# Changing a minibinder against methylglyoxal synthase

The target is methylglyoxal synthase from Clostridia.

Target sequence: MKIALLADTRKNELLVNFCIAYSHILAKHDLVSFFSTSRILEINVNLSASALVGNSVAAMGQLASRAMYNELDAIIYLRDTQLGDNEDCNVLFRACDDNNIPYATSLASAEILVLAIDRGDLDWRELI

Starting binder sequence: MSPREKREAFVAGLSPAQKEEYMRLNREAIVIVVELFARGASPEELARVALELQRRIMEKFEQ

All structures here are predicted, and each binding outcome is computed from them rather than measured.

1. The starting binder is the first working design. Its Pro43, in helix 3, makes no lasting contact with the target. What does P43R do?

Result: Predicted binding stays about the same, and the change is not kept. Arg43 hydrogen-bonds to the backbone of target Arg119 and Gly120, rests against Gly120 and forms a salt bridge with target Asp123. The cost of desolvating and ordering a flexible arginine may cancel these gains.

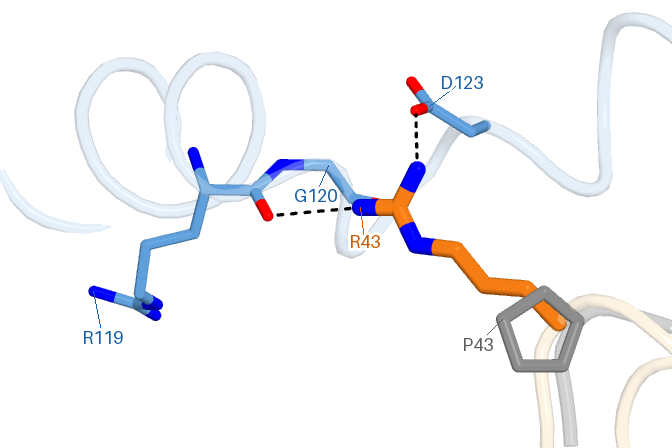
P43R beside target Arg119, Gly120 and Asp123, with the old side chain in gray, the new one in orange and target residues in blue. Each close-up shows one of several predicted models, with close polar atoms joined by dashes; the text follows the consensus of the predictions, so the two can differ.

2. In binder helix 2, Ile30 sits against target Asn99, Asn100, Trp124 and Ile128, while binder Val33 touches the same tryptophan. How do I30N and V33Y fare together?

Result: The pair is predicted to diminish binding sharply and is dropped. The mutant cannot be placed reliably on the target. Asparagine may bring unsatisfied polar groups into a partly hydrophobic patch, or tyrosine may crowd it, but neither change is tested alone.

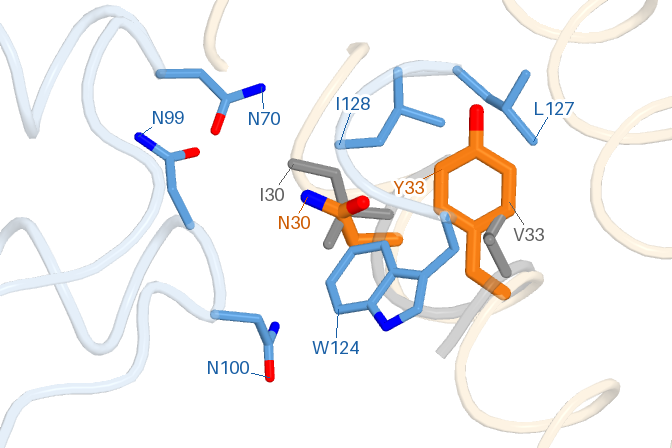
I30N and V33Y overlaid on the working design's pose, near target Asn99, Asn100, Trp124 and Ile128.

3. Arg4, in binder helix 1, forms salt bridges with target Asp73 and Glu126, but also lies against the like-charged target Lys2. What follows from R4L?

Result: R4L is predicted to diminish binding, so Arg4 stays. The model finds no dependable arrangement for the complex. Leucine cannot pair with the two carboxylates, a loss that probably outweighs any relief from repulsion.

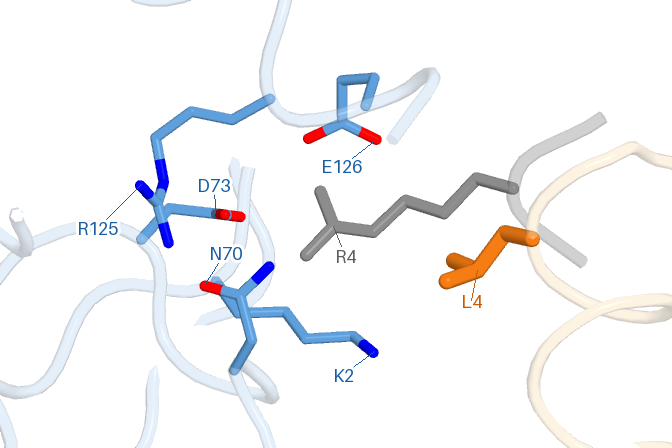
R4L with target Lys2, Asp73 and Glu126.

4. Arg7, in binder helix 1, leans on the target's last residue, Ile128, and hydrogen-bonds to its backbone. Gln54, in binder helix 3, only grazes target Leu127 and Ile128. What happens with R7W and Q54L?

Result: Predicted binding is greatly diminished, and the working design stands. The mutant's position on the target is uncertain. Losing arginine's hold on the chain end is a plausible cause, although this mutant cannot separate the two changes.

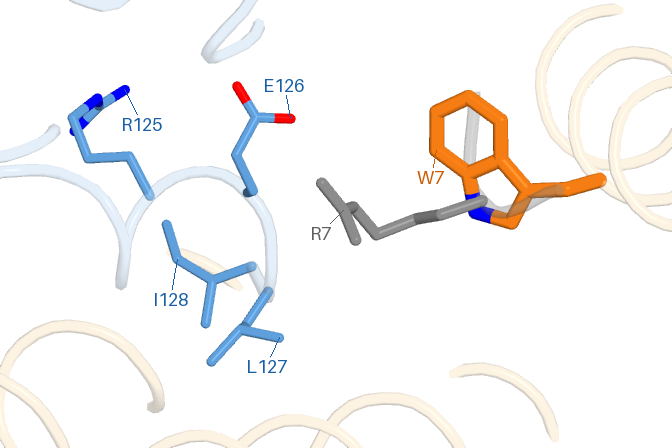
R7W superimposed on the working design's pose, beside target Arg125, Glu126, Leu127 and Ile128.

5. R7A shortens the same binder arginine that holds target Ile128. K19Q replaces Lys19 in binder helix 2, which just brushes target Tyr69. What is their joint effect?

Result: Together they are predicted to diminish binding, and neither is kept. Again no trustworthy complex emerges. Mutants with a large and a small replacement for binder Arg7 have both lost ground, which suggests that its charge or hydrogen bonding matters, though each carries a second change.

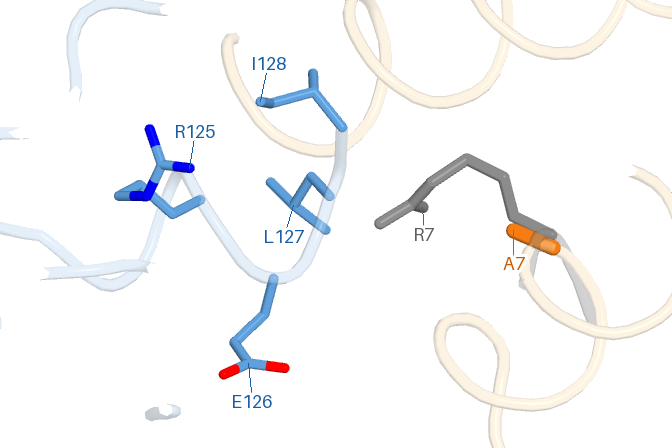
R7A overlaid on the working design's pose, with target residues Arg125 through Ile128.

6. Arg27, in binder helix 2, lies along target Asp98 and Asn99. How does R27H compare?

Result: Histidine is predicted to diminish binding, so arginine remains. His27 touches target Asp98 and hydrogen-bonds to its backbone, but no longer rests on target Asn99. The shorter, mostly uncharged ring probably covers this polar, acidic patch less well.

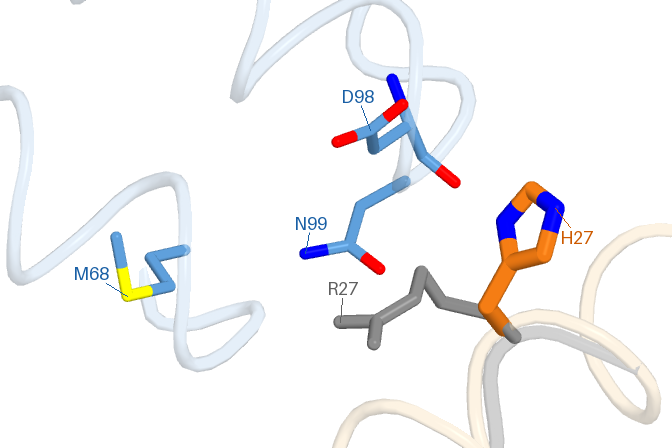
R27H near target Met68, Asp98 and Asn99.

7. Ala47, in binder helix 3, touches target Leu127. What comes of the much longer side chain in A47R?

Result: Modelled binding is essentially unchanged, and alanine stays. Arg47 touches the same leucine without finding a charged partner, while binder Ala29 gains contact with target Ile128. The extra length may simply extend into solvent.

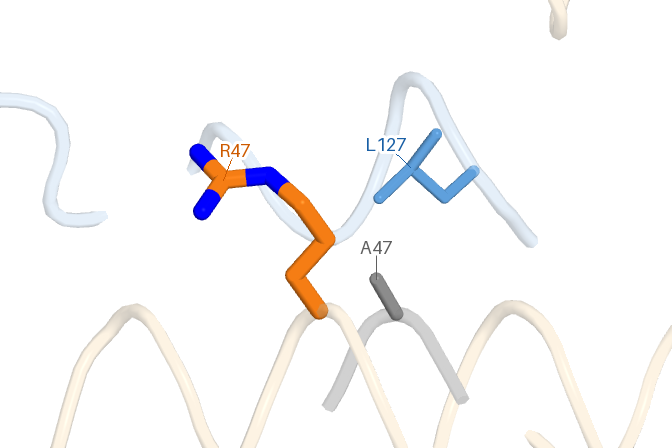
A47R next to target Leu127.

8. Two residues of binder helix 2 meet target Tyr69: Glu20 hydrogen-bonds to it and Met23 presses against it. What if E20F and M23W make both aromatic?

Result: Predicted binding holds about level, and the pair is not adopted. Phe20 has no persistent partner, whereas Trp23 contacts target Tyr69 and Asn70. Elsewhere, hydrogen bonds form to the backbone of target Glu126 and Leu127, while some packing on target Asn99 and Trp124 disappears. Gains and losses plausibly balance.

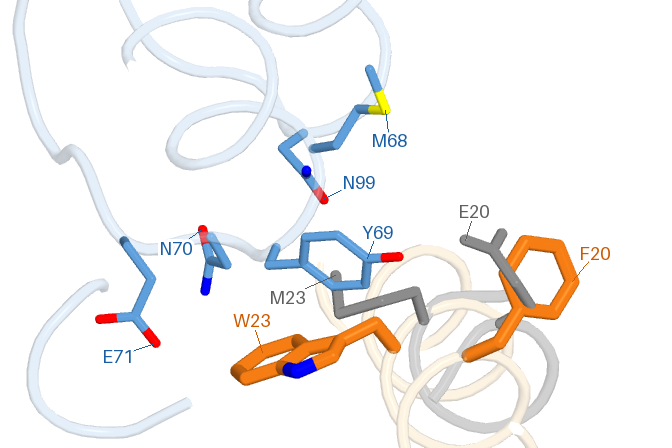
E20F and M23W around target Tyr69, Asn70 and their neighbours.

9. R27V puts a short, branched side chain where binder Arg27 meets target Asp98 and Asn99. L46F enlarges Leu46 in binder helix 3, which scarcely reaches target Leu127. How does this mutant do?

Result: It is predicted to diminish binding severely and is discarded. No reliable placement is available to inspect. Valine lacks arginine's reach and polarity and is less suited to a helix, but crowding by phenylalanine could also contribute.

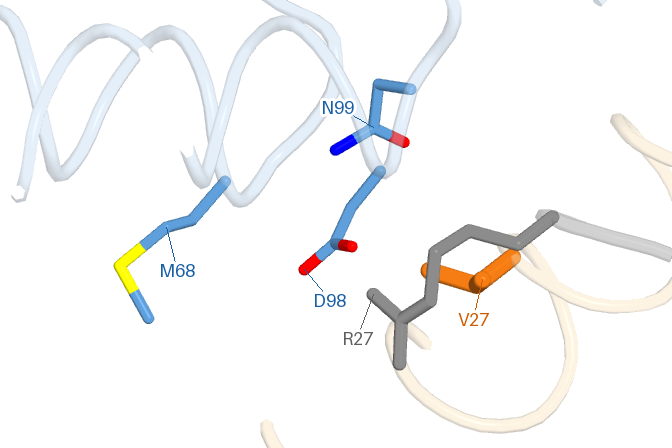
R27V with target Met68, Asp98 and Asn99.

10. Phe37, in binder helix 2, rests on target Asp121 and Trp124. What happens when F37L accompanies R27N, another replacement for the arginine on target Asp98 and Asn99?

Result: The combination is predicted to diminish binding and is set aside. Asn27 hardly reaches the arginine's partners, Leu37 retains only target Trp124, and binder Asn26 loses its hydrogen bond to the backbone of target Ile128. Both new side chains are shorter, so either could loosen the fit.

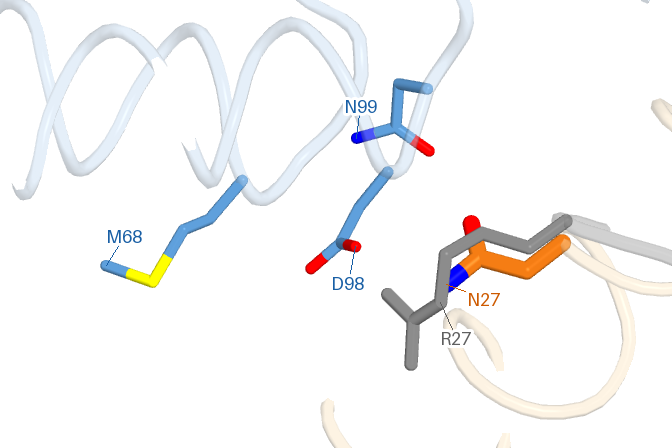
R27N beside target Met68, Asp98 and Asn99.

11. Val31, in binder helix 2, makes only glancing contact with target Asn100. What does V31P do alongside R27Q, at the position facing target Asp98 and Asn99?

Result: Binding is predicted to stay much the same, so the working design is retained. Gln27 keeps both contacts and hydrogen-bonds to target Asn99, while Pro31 has no regular partner. Glutamine may be long enough to stand in for arginine where histidine and asparagine fall short. The contacts do not explain why a helix tolerates proline here.

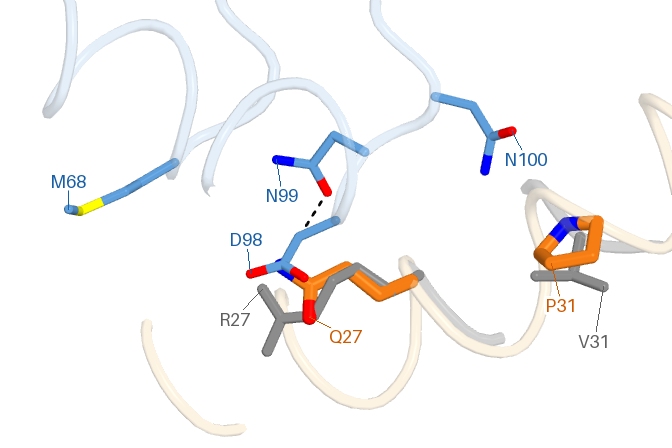
R27Q and V31P near target Asp98, Asn99 and Asn100.

12. Binder Lys19 sits in helix 2, only just within reach of target Tyr69. What is the effect of K19L?

Result: K19L is predicted to boost binding, and this mutant becomes the working design. Leu19 settles against target Tyr69, probably because a hydrophobic side chain can cover the ring without burying a charge. Other contacts shift too: binder Leu46 meets target Trp124 and binder Ala29 meets target Ile128, while binder Asn26 loses its hydrogen bond to that isoleucine. The benefit may therefore not be wholly local.

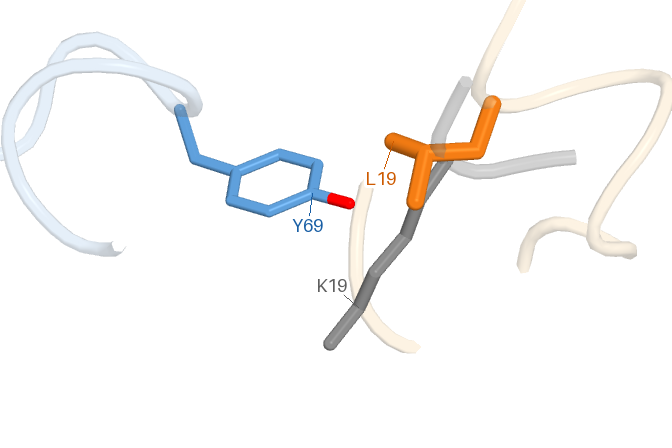
K19L beside target Tyr69.

13. Binder Met23, one helical turn from the new leucine, also lies against target Tyr69. How does M23R fare?

Result: This change is predicted to diminish binding greatly, and methionine stays. Arg23 still touches the tyrosine, so the contacts alone do not explain the drop. Since tryptophan was tolerated here alongside E20F, burying a charge seems a likelier problem than size.

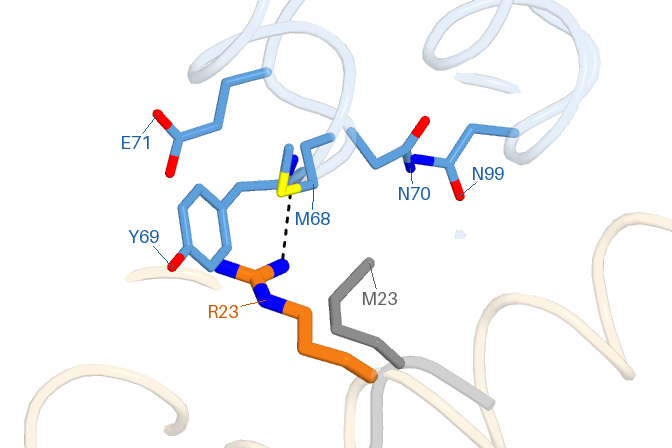
M23R among target Met68, Tyr69, Asn70, Glu71 and Asn99.

14. In the working design, Phe37 touches target Asp121, and binder Pro43 still lacks a consistent partner. What do F37M and P43R do together?

Result: They are predicted to boost binding, and both join the working design. Met37 lies against target Trp124, while Arg43 hydrogen-bonds to the backbone of target Arg119 and touches target Gly120. Flexible methionine may adapt well to the tryptophan ring. P43R alone made little difference in the starting binder, but the background now includes K19L, so neither change can take sole credit.

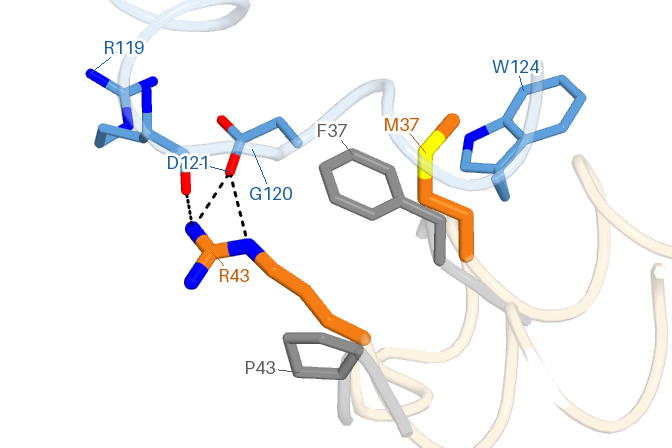
F37M and P43R with target Arg119, Gly120, Asp121 and Trp124.

15. Binder Arg7 still rests on target Ile128 and hydrogen-bonds to its backbone. What does R7W do on its own?

Result: Predicted binding diminishes steeply, so Arg7 is retained. The model cannot settle on a placement. This time the loss belongs to R7W alone, probably because a bulky neutral ring cannot reproduce arginine's polar grip on the end of the target chain.

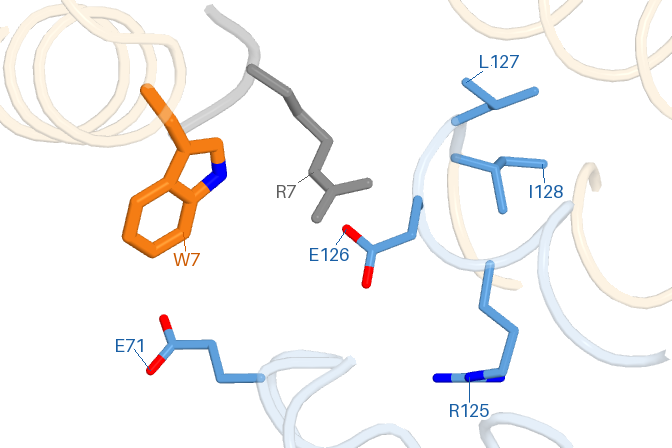
R7W laid over the working design's pose, near target Glu71 and residues Arg125 through Ile128.

16. Asn26, in binder helix 2, now only skims target Asn70 and Ile128. What follows from N26R?

Result: The change is predicted to boost binding and is carried forward. Arg26 rests against both residues, hydrogen-bonding to Asn70 and to the backbone of Ile128. Binder Arg7 also gains a hydrogen bond to the backbone of target Glu126. The longer reach apparently outweighs both the nearby positive charge of target Arg125 and the loss of hydrogen bonds from binder Arg27 to target Met68 and Asn99.

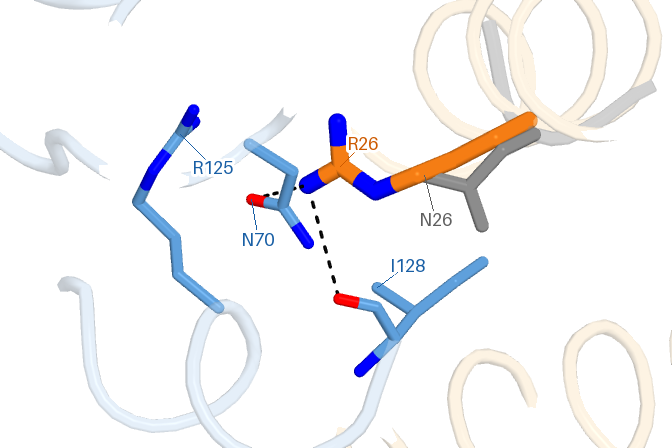
N26R with target Asn70, Arg125 and Ile128.

The best design overall carries K19L, N26R, F37M and P43R, which together are predicted to boost binding greatly over the start. Its interface is modelled with confidence.

Final binder sequence: MSPREKREAFVAGLSPAQLEEYMRLRREAIVIVVELMARGASREELARVALELQRRIMEKFEQ

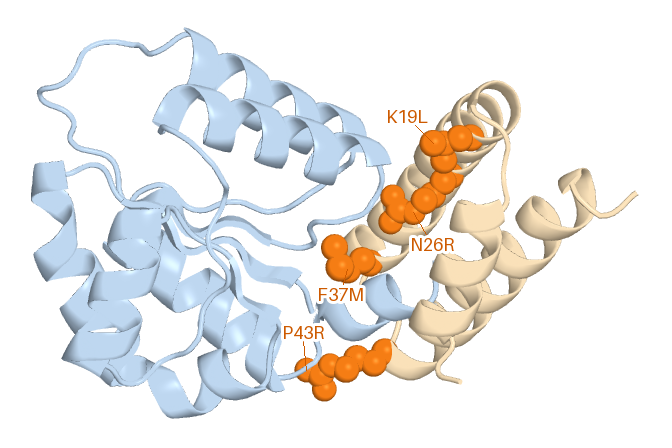
The whole final complex, with the target in pale blue, the binder in pale orange and the side chains that differ from the start as orange spheres.

Against this target, the predictions favor long, positively charged hydrogen-bond donors around the end of the target chain. Binder Arg4 pairs with target Asp73 and Glu126, while binder Arg7 and Arg26 hold the backbone of target Ile128. Binder position 27 appears to need a long polar side chain that reaches target Asn99, either arginine or perhaps glutamine. Binder Glu8 forms a salt bridge with target Lys2, though it is never varied.

The predictions also favor nonpolar side chains around two target rings: binder Leu19 and Met23 on target Tyr69, and binder Ile30, Val33, Val34 and Leu46 on target Trp124. Binder Met37 and Arg43 are supported only as a pair. In the final model, that arginine forms a salt bridge with target Asp121, while the methionine is no longer a steady contact.

For predicted binding, the changes to avoid are removing the arginine at binder position 4 or 7, placing arginine at 23, putting a short side chain at 27, and combining asparagine at 30 with tyrosine at 33.